Q: What is the target?

A: It is a bacterial phosphoesterase, possibly one domain of a larger protein, and the binder is a 92-residue minibinder. Every structure and outcome here is computationally predicted, with no binding measurements behind it.

Q: These are the starting sequences.

Target: MKILVISDIHGNASALGAVLEVEQDADHIIFLGDALLSGPQANETMTLLDGLTLDIAIMGNHDEEVLDPAIFQEWPAEWVALNNWIIDQLEPGTADKLKQFSGNGQYELDGLRMYLHHGELERGKPAALPNAADNTFAELDPGNDTDLVLFGHTHVQFQRQVAGRTYINPGSIGQPRCGRLHACYGVFLDGVYEPRQITYDPAPWLDALDNITPLKDLPDFHKWLREGLLNGYGIGEREPWTQFAAEGYC

Binder: RRPRSIRGADGERYDELEERLAEALEEAEEEGPTFAIVMRYTEAADEMLSIARDNGADVPELWGLAENAEDGDGSFSLEGAKNVKELLRALR

Where is the site?

A: It spans several target loops and helices, including an aromatic region around Trp75, Trp79 and Trp224, a loop from Glu120 to Asn131, and a stretch from Arg238 to Gln243. The starting binder is the initial working design, and each mutant is compared with the working design of the moment.

Q: What does isoleucine in place of Thr42, in the binder's second helix, do?

A: It is predicted to improve binding, and Ile42 is carried forward. Both side chains rest against the target's Arg238, but isoleucine is larger and wholly nonpolar, which may better suit the hydrocarbon part of the arginine. The binder's Phe35 also gains contact with the target's Trp79 and Asp220.

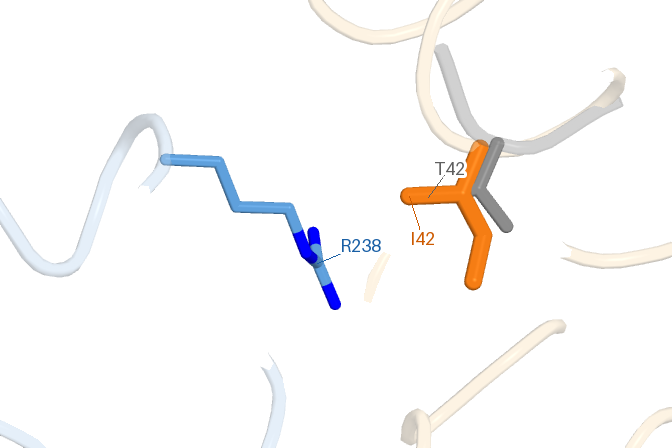
Isoleucine in place of Thr42 beside Arg238, with the old side chain gray, the new one orange and target residues blue. The close-ups each come from a single predicted structure, whose polar contacts are dashed; some don't hold up in repeat predictions, and the text doesn't count them.

Q: And methionine in place of Asp73, in the loop after the third helix?

A: Predicted binding is about the same, so the working design stays. Aspartate hydrogen-bonds to the target's His62 and, through its backbone, to Trp79. Methionine instead lies against Trp75 and Trp79, perhaps an even trade of polar for nonpolar contact. Elsewhere, the binder's Pro60 settles against the target's Asn131, while its Asp71 approaches the similarly charged Glu120.

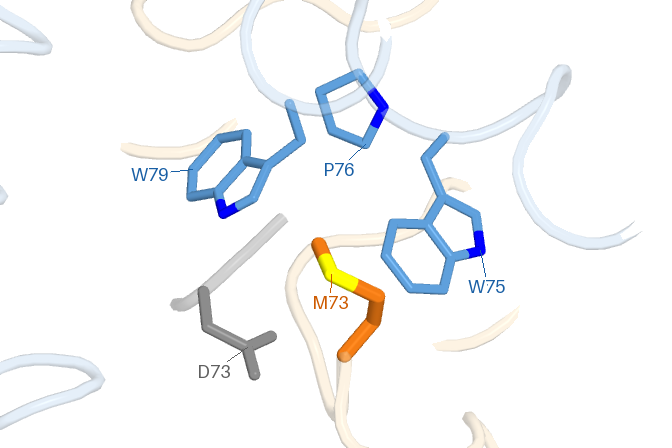
Methionine in place of Asp73 near the target's Trp75, Pro76 and Trp79, with the old binder laid onto the new pose.

Q: What about tryptophan in place of Glu67, in the third helix?

A: Predicted binding is essentially unchanged, and Glu67 stays. Glutamate lies against the target's Trp241. Tryptophan keeps that contact and also reaches Ala127, His153, Thr154 and Ile235. There is apparently room for a large ring, but touching more of the target brings no clear gain.

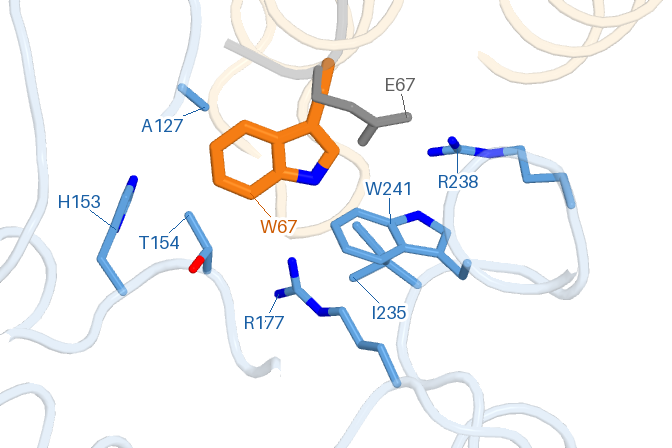
Tryptophan in place of Glu67 among target residues including Ala127, His153, Ile235 and Trp241.

Q: How does leucine in place of the binder's loop residue Phe76 fare?

A: Predicted binding is weaker, so phenylalanine stays. Its ring rests on the target's Pro76, a favorable pairing that leucine does not sustain. The binder's Ser75 and Ser77 also lose their packing against the target's Trp75 and Arg123, respectively. Although the binder's Asp46 now meets Arg238, the ring seems to help seat this loop.

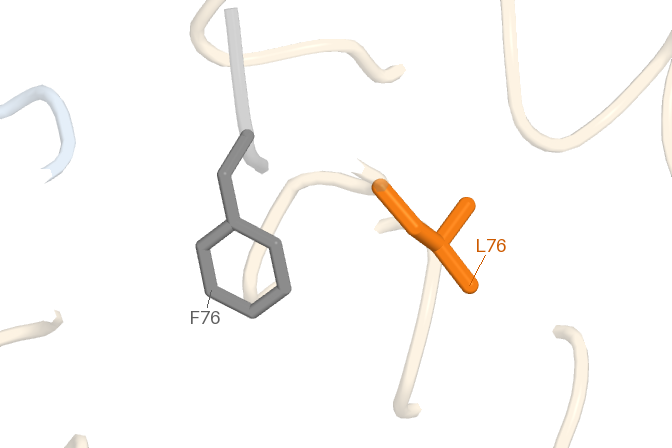
Leucine in place of Phe76, with the old binder laid onto the new pose and no target residue close enough to draw.

Q: What happens with valine in place of Ala69, in the third helix?

A: This substitution is predicted to impair binding and is dropped. Alanine only grazes the target's Arg123, and valine makes no lasting contact. That small difference hardly explains the result, though valine's branching near the backbone generally suits a helix less well.

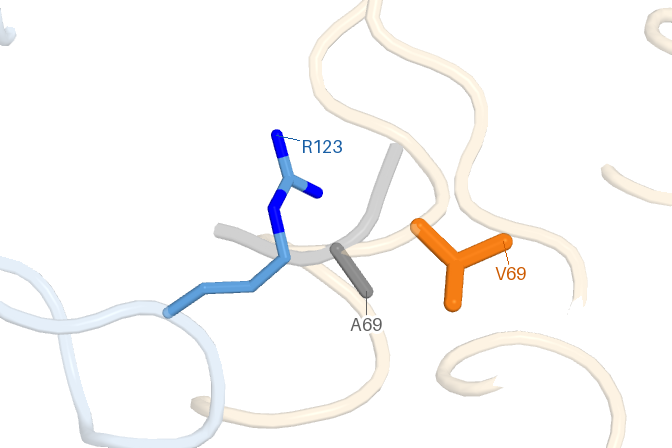
Valine in place of Ala69 near the target's Arg123.

Q: And phenylalanine in place of Leu65, in the same helix?

A: Predicted binding is much weaker, and leucine stays. Leucine leans on the target's Lys125, whereas the mutant has no reliable bound arrangement from which to read contacts. A broad, rigid ring may fit poorly against this target loop.

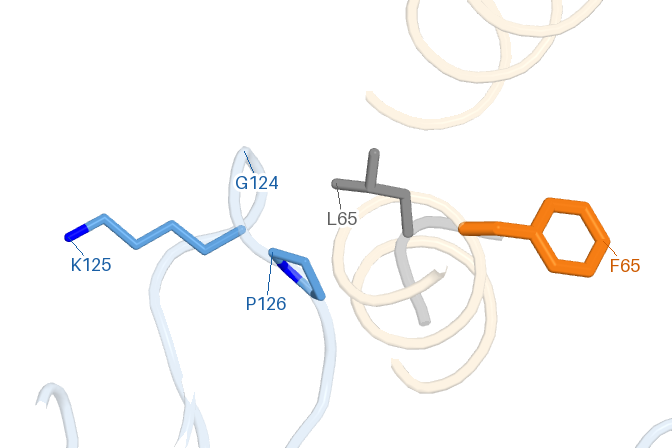
Phenylalanine in place of Leu65 beside the target's Gly124, Lys125 and Pro126, with the mutant laid onto the earlier design's pose.

Q: What about aspartate in place of Pro60, in the third helix, together with methionine in place of Asp73?

A: The pair is predicted to improve binding, and both join the working design. Proline only brushes the target's Asn131, while aspartate sits against it and forms a hydrogen bond. Met73 trades the hydrogen bonds to His62 and Trp79 for packing on the target's Trp79 and Trp224. The binder's Trp63 also reaches the target's Gln243, and its Asp71 again nears Glu120. Methionine alone made little difference, which points to Asp60 or to the combination.

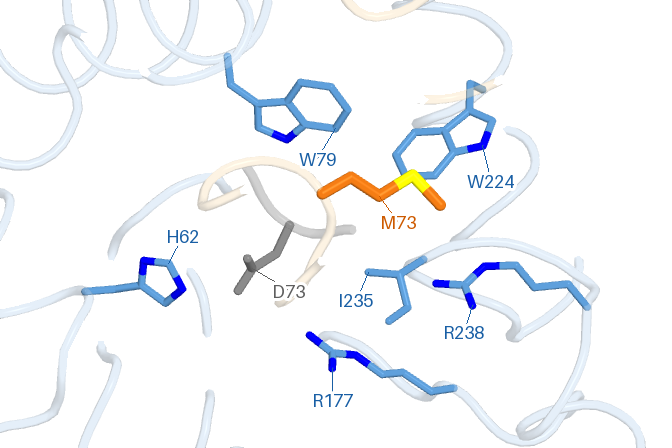
Methionine in place of Asp73 among target residues including His62, Trp79 and Trp224.

Q: What does glutamate in place of the binder's loop residue Gly72 do?

A: It is predicted to impair binding, so glycine stays. Glycine lightly touches the target's Trp79, Arg177 and Ile235. Glutamate gains a salt bridge with Arg177 and a hydrogen bond to His62, but comes close to the negatively charged Asp34. The binder's Glu61 meets the target's Pro126, while its Phe76 leaves Pro76. Repulsion and a disturbed loop may outweigh the new bonds.

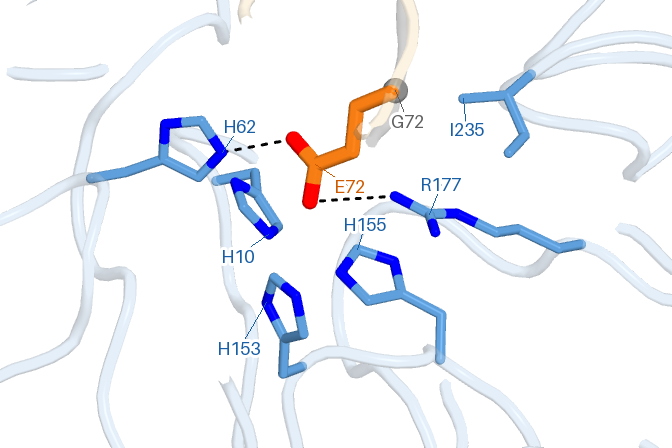
Glutamate in place of Gly72 among target residues including His62, His153 and Arg177.

Q: How about isoleucine in place of the binder's Leu65?

A: Predicted binding is stronger, and Ile65 is carried forward. By now leucine contacts the target's Lys125 and Pro126, and isoleucine adds Gly124. The binder's Asn68 gains a hydrogen bond to the backbone of the target's Leu121, though Asp46 loses one to the backbone of Glu239 and Trp63 leaves Gln243. Leucine and isoleucine are the same size, so shape probably matters, as the phenylalanine result also suggests.

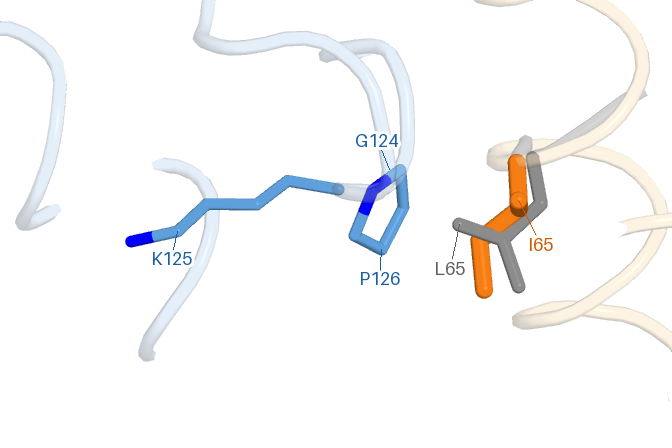
Isoleucine in place of Leu65 beside the target's Gly124, Lys125 and Pro126.

Q: And isoleucine in place of Gly74, in the binder's loop?

A: The mutant has weaker predicted binding and is set aside. Glycine skims the target's Trp75, Pro76 and Trp79. Isoleucine presses on Trp79 alone, and the binder's Ser77 loses contact with the target's Arg123. The loop may need glycine's small size or backbone freedom.

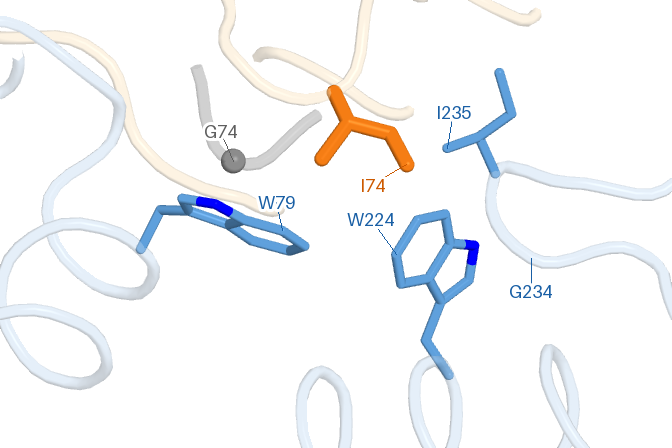
Isoleucine in place of Gly74 near the target's Trp79, Trp224 and Ile235, with the old binder laid onto the new pose.

Q: What comes of phenylalanine in place of Arg53, in the second helix?

A: It is predicted to impair binding greatly, so arginine stays. Arginine forms a salt bridge with the target's Glu239 and a hydrogen bond to Gln243. Phenylalanine's side chain can supply neither, which plausibly explains why no dependable complex emerges.

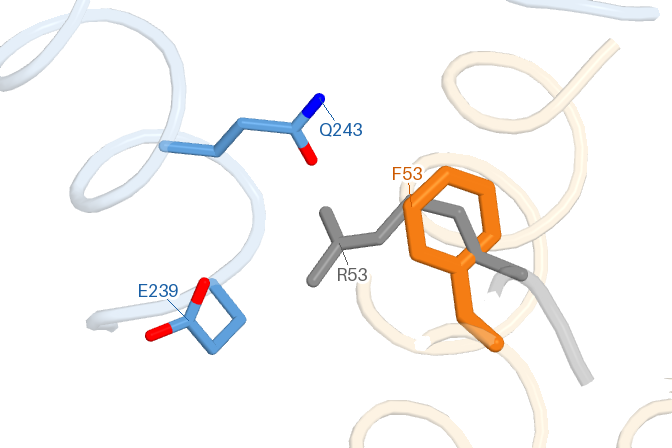
Phenylalanine in place of Arg53 near the target's Glu239 and Gln243.

Q: What about threonine in place of Asn68, in the third helix?

A: Predicted binding is far weaker, and asparagine stays. It hydrogen-bonds to the target's backbone at Leu121, Glu122 and Lys125, and lies against Arg123, to which its own backbone also bonds. With threonine, the binder's placement becomes uncertain. A short hydroxyl side chain probably cannot reproduce the amide's network.

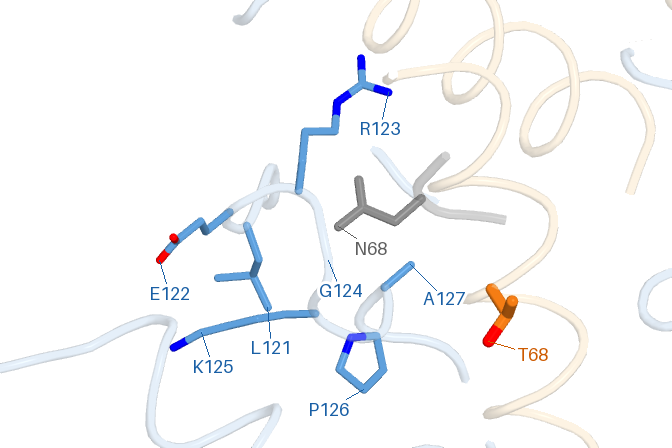
Threonine in place of Asn68 beside the target's Leu121 to Ala127, with the mutant laid onto the earlier design's pose.

Q: And leucine in place of Asp46, in the second helix, with isoleucine in place of Glu67?

A: Together they are predicted to impair binding, and neither is kept. Asp46 sits at the edge of the target's Arg238 and Glu239, while leucine rests on Arg238. Ile67 retains glutamate's contacts with the target's Leu129 and Trp241 and adds Pro240, but loses the salt bridge Glu67 now makes with Arg238. Removing negative charge near that arginine may be costly, but neither substitution can be singled out.

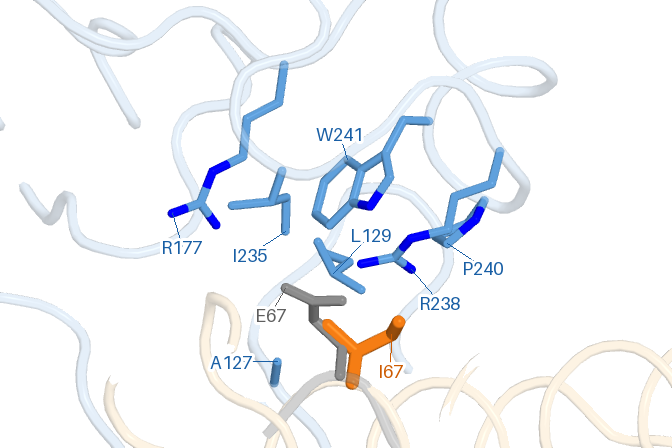
Isoleucine in place of Glu67 among target residues including Leu129, Arg238, Pro240 and Trp241.

Q: What happens with proline in place of the binder's Asp60?

A: Predicted binding is much weaker, so aspartate stays. Restoring proline removes the hydrogen bond and packing with the target's Asn131. The binder's Asn68 also loses its bond to the target's Leu121, and Ser77 slips off Arg123. This isolates Asp60 as important in the working design, perhaps because it steadies the third helix against the target.

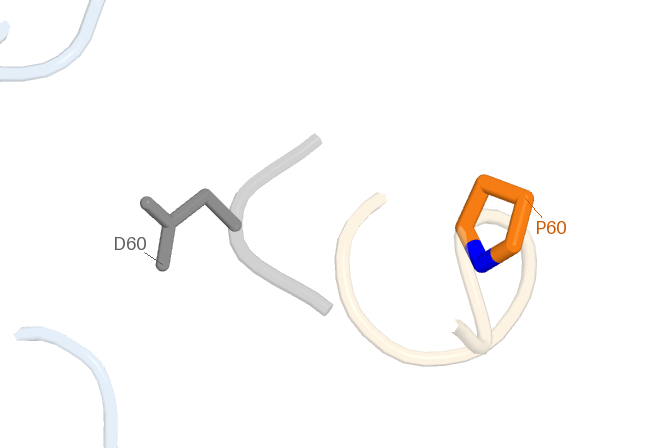
Proline in place of Asp60, with the old binder laid onto the new pose and no target residue close enough to draw.

Q: How does lysine in place of the binder's Gly72 fare?

A: It is predicted to impair binding severely, and glycine remains. Glycine lies just within reach of the target's Trp79, Arg177, Trp224 and Ile235, while the mutant yields no trustworthy placement. Arg177 could repel lysine, but glutamate also fared poorly, so limited room or a need for glycine's flexibility better fits both results.

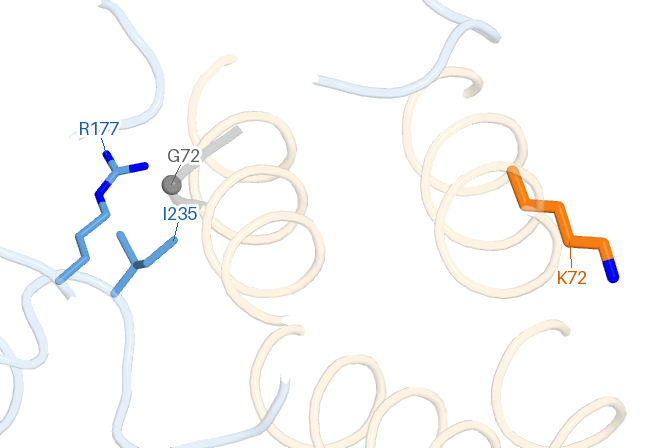
Lysine in place of Gly72 near the target's Arg177 and Ile235, with the mutant laid onto the earlier design's pose.

Q: Which design is best overall?

A: The one carrying Ile42, Asp60, Ile65 and Met73. Its predicted binding is far stronger than the starting binder's, and its interface is modelled with confidence.

Its sequence is: RRPRSIRGADGERYDELEERLAEALEEAEEEGPTFAIVMRYIEAADEMLSIARDNGADVDELWGIAENAEDGMGSFSLEGAKNVKELLRALR

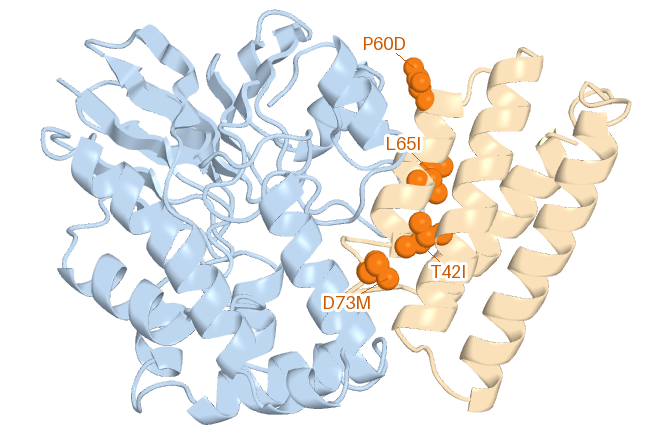
The final complex, with the target pale blue, the binder pale orange and side chains that differ from the start as orange spheres.

Q: What does this target want from a binder?

A: The predictions favor well-placed polar anchors: Arg53 for the target's Glu239 and Gln243, Asp60 for Asn131, and Asn68 for the backbone of the loop around Arg123. They also favor fitted nonpolar side chains: Ile42 against Arg238, Ile65 against Gly124 to Pro126, and Phe76 on Pro76. Met73 suits the target's Trp79 and Trp224, though it shows no gain alone. The binder's Pro33, Phe35, Trp63 and Glu70 also make contacts, but no mutant tests them.

The predictions favor keeping the binder's Ala69, Gly72 and Gly74 small, and argue against replacing the polar anchors, putting phenylalanine at 65, or making 46 and 67 nonpolar together. Extra contacts alone, as with tryptophan at 67, do not ensure stronger predicted binding.